# Mutating an antibody Fv against a 14-3-3-like protein

The target was 14-3-3-like protein GF14 iota isoform X1 from Camelina sativa.

Target sequence: MSSSGSDKERETFVYMTKLSEQAERYDEMVETMKKVARVNSELTVEERNRLSVGYKNVIRARRASWKIMSSIKQNEECKGNESNVKHIKGYRQKVEDELANICQDILKPH

Starting Fv, with the heavy chain (HC) and light chain (LC) each numbered sequentially: VH: QVQLQQSGAELVRPGTSVKVSCKASGYTFTRYAIQWIKQRPGQGLEWIGVIFPLKGRTDYNANFKGKATLTADKSSSIVYMQLSSLTSDDSAVYFCARDDLGGLDYIDYWGQGTTLTVSS VL: DVVMTQTPLSLPVSLGDQASISCSSSQSLLDSDGDTDLHWYLQKPGQSPKLLIYKVSNRESGVPDRFSGSGSGTYFTLKISRVEAEDLGVYFCSQHSLLRLTFGGGTKLEIK

The two are predicted to dock like this:
Amino acid sequence: MSSSGSDKERETFVYMTKLSEQAERYDEMVETMKKVARVNSELTVEERNRLSVGYKNVIRARRASWKIMSSIKQNEECKGNESNVKHIKGYRQKVEDELANICQDILKPH
Amino acid sequence: QVQLQQSGAELVRPGTSVKVSCKASGYTFTRYAIQWIKQRPGQGLEWIGVIFPLKGRTDYNANFKGKATLTADKSSSIVYMQLSSLTSDDSAVYFCARDDLGGLDYIDYWGQGTTLTVSS
Amino acid sequence: DVVMTQTPLSLPVSLGDQASISCSSSQSLLDSDGDTDLHWYLQKPGQSPKLLIYKVSNRESGVPDRFSGSGSGTYFTLKISRVEAEDLGVYFCSQHSLLRLTFGGGTKLEIK
């Protein structure tokens, strides 16, 4: 067992990541796992897999939102509500931009 | 009207390098990942790697690390794949392809393929 | 990475026959939200691959209802109830894991 300040801080972040996973708070899970990586140079295989689970869930939540907005947009188009369609397009584009940023964040920097 | 237009066929010698292009149109280039896939004659599909054009981040199949290099030019909406130290095993059709939004599900658009022949 | 295994590698048929293609994975493909990201592509002679079935059983737009997908966990099946000439080609299953792709080895559907 390590009791150094750096090891103790890392252990806290790893524990908080496990808690956020159990609580299904995946945005926080991903951000806390990034803090684990900053405290130490490398993630273990298990820690890397946990980060992957976190990203997968965050992306799926945004895609669910995107699908809902697309359905609502279709309904408003059928009703001829052009102002509402414009608002929905803008909001959907915000989700698309979030997805793009999350997805690229999976890949390593060049 | 999403299109991925690949550069033409290449005939090259062993030991050289080649750069294949994939021009994207009909969508916001920076929001979707581009995959690269190899198909040898009469064989299946082999994943090479992926690039996300927003910041040019990549990931590779271990079999292609050191062989393939993916880059993107956001101003022209072109993705490039460079293959180095060519051998006859590199003779294949190479596809670029776009992921679905979010990159979790499936490839929704494929380029037409670029045939590479490495001949001594 | 997940290994995808397809059988058979070649499937000779007569037109009008039922065809069945299997795909298995080295790990369960069931997501935490209950989705299964197993997809089927068809590559017709001289063409690029094209999406046929997504998420096990959902037909892409324009795909005839004679195509059906089924399965769960690690074992999946694509069936064609009555093979037509336009169905000939190579079928690939795939899975997608955080921007990394894995394909099955392919099944060539061809005339006897």

Every structure and effect described here was predicted by a model, not measured.

1. HC V50Y with HC F52M was flagged for a large predicted loss of affinity. HC V50 had rested against target L107, and HC F52 against target A100, C103 and Q104. The mutant could not be placed reliably. A bulky tyrosine might have crowded the interface, but this design alone could not separate the mutations.

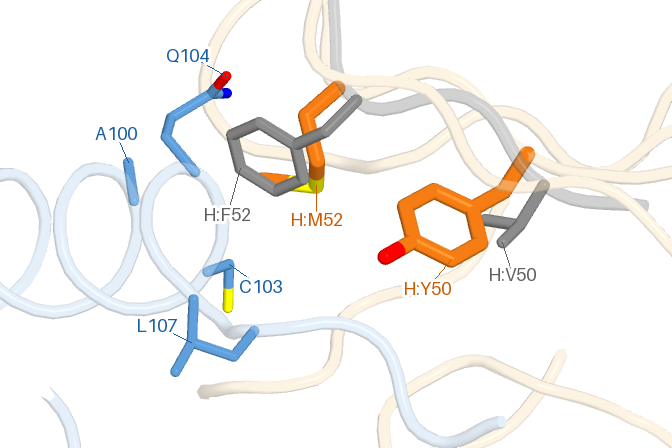
HC V50Y and F52M, with old side chains in gray, new ones in orange, and target A100, C103, Q104 and L107 in blue. Here and below, any dashes link polar atoms that lie close in one sampled model; the discussion ignores those that don't recur across predictions.

2. With LC L99V in the binder, affinity was expected to fall. Leucine had touched target L107, and valine touched both I106 and L107, but HC L104 lost its contact with target I59. The shorter, branched side chain may have changed how the neighboring loops sat.

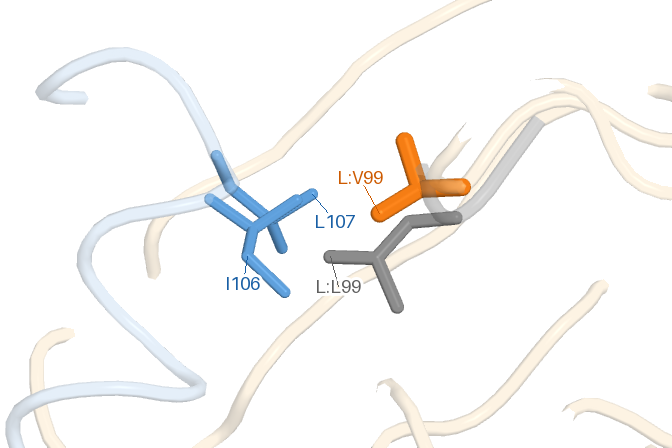
LC L99V beside target I106 and L107, with the old binder overlaid on the new pose.

3. HC G56A and HC G102D together produced weaker predicted binding. HC position 56 made no lasting contact either way. HC G102 had grazed target I59, R63, L99 and C103, and aspartate formed a salt bridge with R63. Meanwhile, HC R31 lost its bridge to target E96, and HC R57 its hydrogen bond to the target Q104 backbone. Those losses may have outweighed the new charge pair.

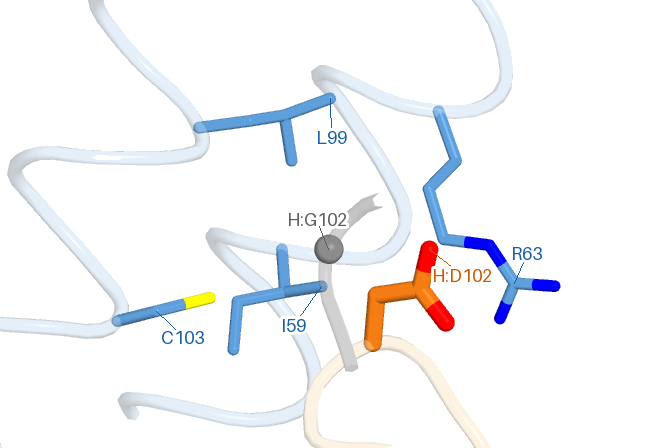
HC G102D among target I59, R63, L99 and C103.

4. Next to the baseline, still the starting Fv, HC G103R was predicted to bind about equally well. Glycine had only brushed target C103, whereas arginine lay against target W66. The pose shifted, adding contacts that included a backbone hydrogen bond between HC T58 and target K108. The rearrangement brought no clear benefit, so glycine stayed.

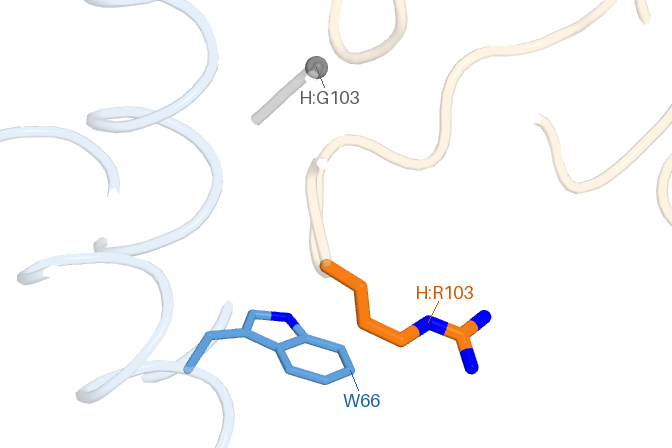
HC G103R and target W66, with the old binder overlaid on the new pose.

5. HC F52I was flagged for a predicted drop in affinity. Isoleucine kept phenylalanine's contacts with target C103 and Q104, exchanged A100 for L107, and made a hydrogen bond to Q104 through its backbone. HC L101 also picked up target A100 and C103. These contacts did not readily explain the drop.

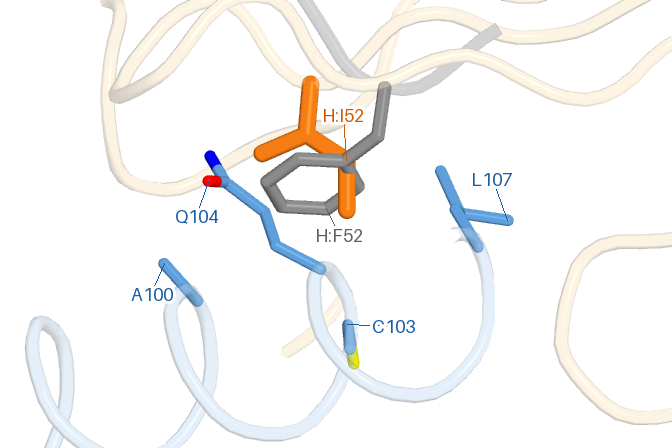
HC F52I with target A100, C103, Q104 and L107.

6. When the binder carried LC L98E, its computed affinity fell sharply. Leucine had nestled against target S52, Y55 and I106, and the glutamate version had no dependable pose. Burying a charge against tyrosine and isoleucine would probably have been costly.

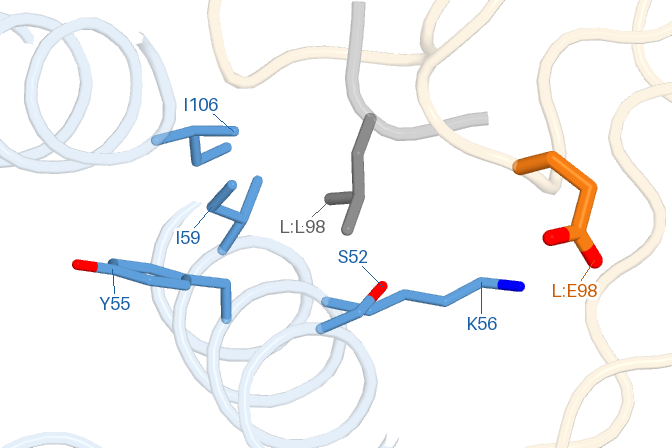
LC L98E overlaid on the earlier pose, with target S52, Y55, K56, I59 and I106.

7. What HC R57V produced was much weaker modelled binding. Arginine had stretched along target Q104, L107, K108 and P109, hydrogen bonding to the Q104 backbone. Valine kept only the packing against Q104 and L107. A new contact between HC L104 and target I106 apparently could not make up for arginine's reach and polar tip.

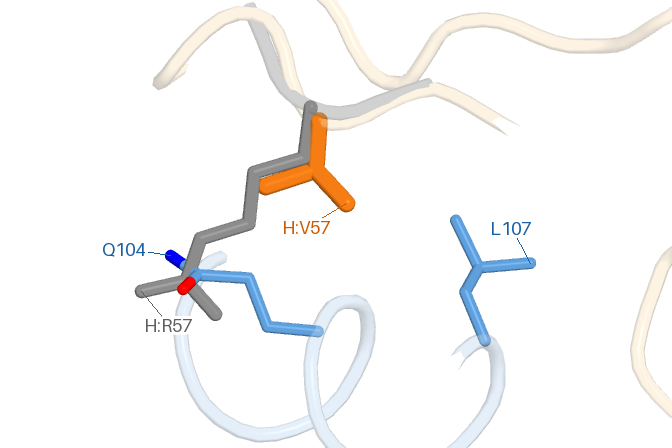
HC R57V near target Q104 and L107, with the old binder overlaid on the new pose.

8. Compared with the baseline, HC F52M alone was predicted to bind better, and it was carried forward. Methionine touched the same target residues as phenylalanine: A100, C103 and Q104. Elsewhere, LC D35 gained packing against target R60, and LC L99 against target C103. A flexible, unbranched side chain may have fitted this helix better than either a rigid ring or isoleucine. The result also implicated HC V50Y, alone or in combination, in design 1's loss.

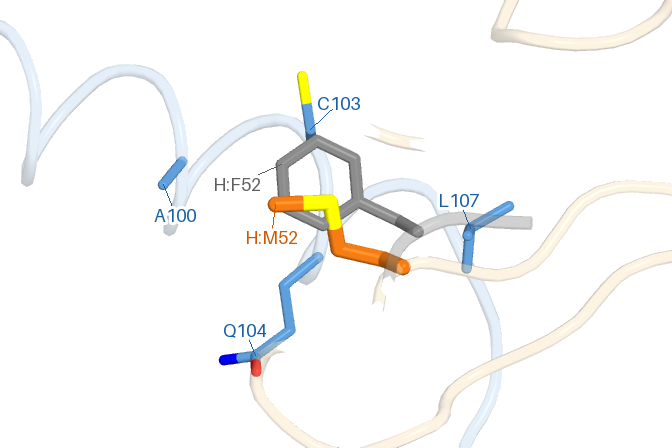
HC F52M with target A100, C103, Q104 and L107.

9. HC R31K with LC D35S was flagged for a predicted affinity gain, and both joined the baseline. Lysine kept arginine's salt bridges to target E96 and D97 but gave up its contact with A100. Serine replaced aspartate's packing and salt bridge at target R60 with a hydrogen bond. Since LC D33 already paired with R60, a neutral partner may have eased repulsion within this acidic binder loop.

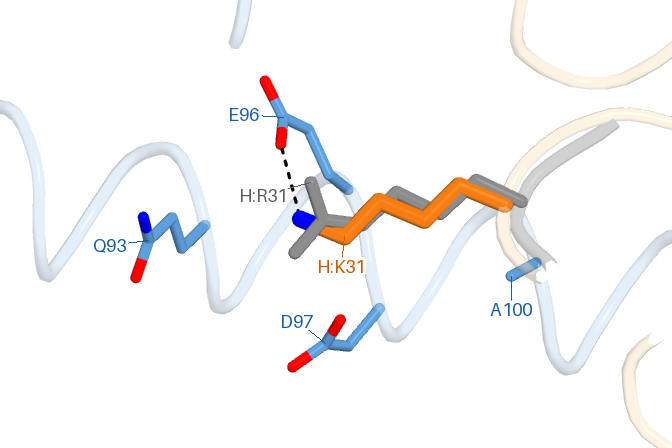
HC R31K with target Q93, E96, D97 and A100.

10. With HC L101V and HC G102F added, affinity was expected to decline. Valine preserved leucine's backbone hydrogen bond to target R63 but traded W66 and L99 for C103. Phenylalanine pressed against target E96 and L99, where glycine had made only glancing contacts. Despite some gains elsewhere, HC D100 lost its salt bridge to target R63 and HC L104 left target I59, suggesting that the pair disturbed the CDR-H3 loop.

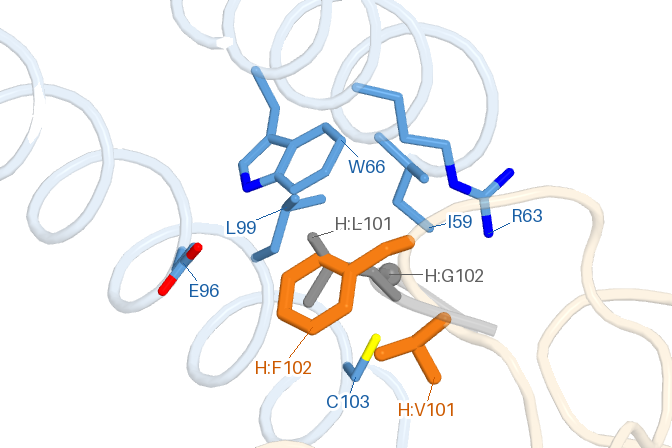
HC L101V and G102F among target I59, R63, W66, E96, L99 and C103.

11. Pairing HC G102F with LC D33N produced weaker predicted binding. The new ring met target W66, E96 and L99, while HC L101 lost W66, perhaps displaced by its larger neighbor. Asparagine exchanged aspartate's salt bridge to target R60 for hydrogen bonds to N57 and R60. Either mutation could have been responsible.

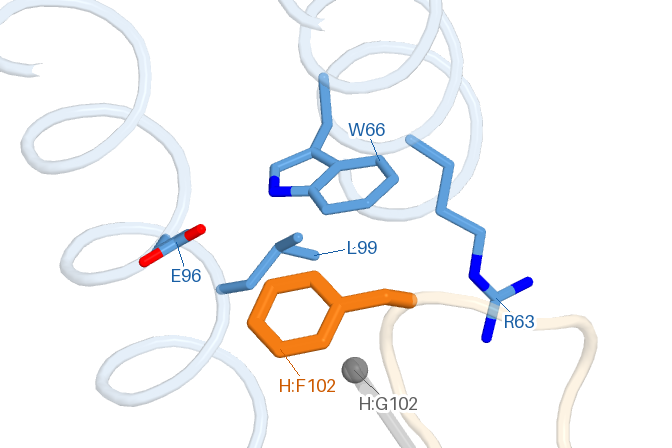
HC G102F with target R63, W66, E96 and L99, with the old binder overlaid on the new pose.

12. Next to the baseline, HC G103D was modelled to bind far worse. Where glycine had skimmed target C103, aspartate formed a salt bridge with target R60. However, HC D100 lost its bridge to target R63, HC L101 left target W66, and HC K31 stopped packing against target E96. Arginine had been tolerated here in design 4, so the likelier problem was extra negative charge in an already acidic loop, rather than size.

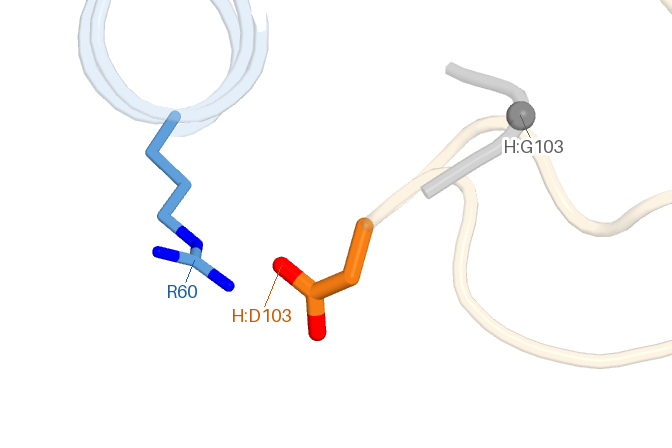
HC G103D and target R60, with the old binder overlaid on the new pose.

13. LC L98W was flagged for a steep loss of predicted affinity. Leucine had sat among target S52, Y55, K56 and I106, and with tryptophan no trustworthy pose emerged. Together with the glutamate result, this suggested a site that needed both nonpolar character and moderate size.

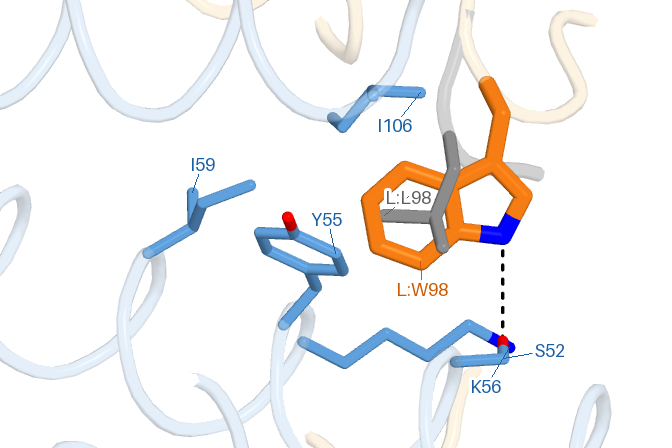
LC L98W among target S52, Y55, K56, I59 and I106.

14. With the reversion HC K31R, affinity was expected to hold about steady, and the baseline kept lysine. Arginine made the same salt bridges to target E96 and D97 and added packing against Q93 and A100. Either positive residue seemed sufficient, which pointed to LC D35S as the likely source of design 9's gain.

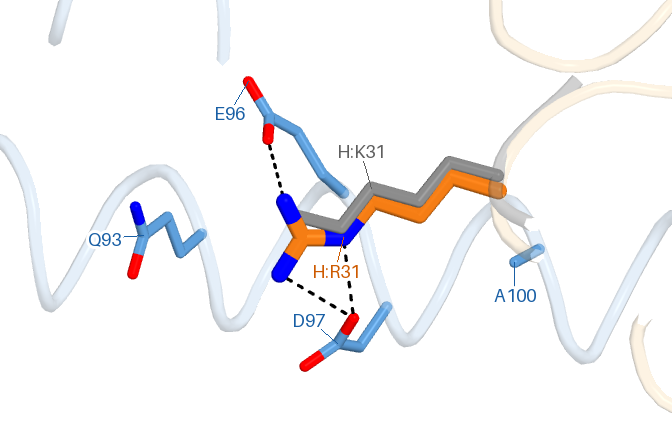
HC K31R with target Q93, E96, D97 and A100.

The best overall was design 9, which carried HC R31K, HC F52M and LC D35S and was predicted to bind far better than the starting Fv.

Final sequence: VH: QVQLQQSGAELVRPGTSVKVSCKASGYTFTKYAIQWIKQRPGQGLEWIGVIMPLKGRTDYNANFKGKATLTADKSSSIVYMQLSSLTSDDSAVYFCARDDLGGLDYIDYWGQGTTLTVSS VL: DVVMTQTPLSLPVSLGDQASISCSSSQSLLDSDGSTDLHWYLQKPGQSPKLLIYKVSNRESGVPDRFSGSGSGTYFTLKISRVEAEDLGVYFCSQHSLLRLTFGGGTKLEIK

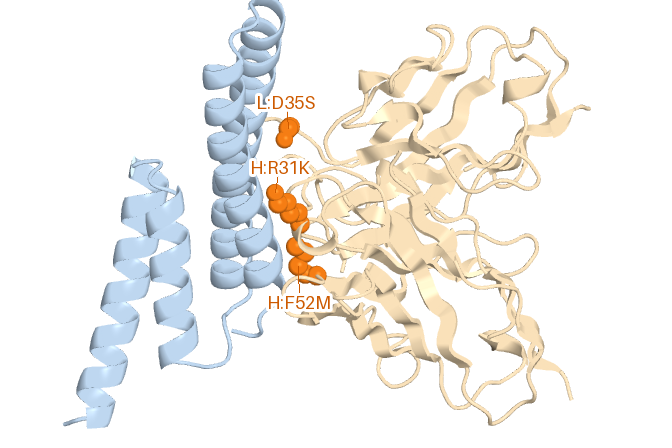
The final complex, with the target in pale blue, the binder in pale orange and the mutated side chains as orange spheres.

Against this target, the predictions favored well-placed charges: lysine or arginine at HC 31 facing target E96 and D97, HC D100 and D105 facing target R63, and LC D31 and D33 facing the target's K56 and R60 patch. Small, neutral serine appeared preferable at LC 35. Designs that added aspartate at HC 102 or 103 fared worse despite their new salt bridges.

Along target A100 to K108, the predictions favored flexible methionine at HC 52, long, hydrogen-bonding arginine at HC 57, and probably compact valine at HC 50. They also preferred leucine at both LC 98 and LC 99, covering target Y55, I106 and L107. They argued against shortening HC R57 or LC L99, against an acidic or bulky residue at LC 98 and, less certainly because it was never mutated alone, against replacing HC G102.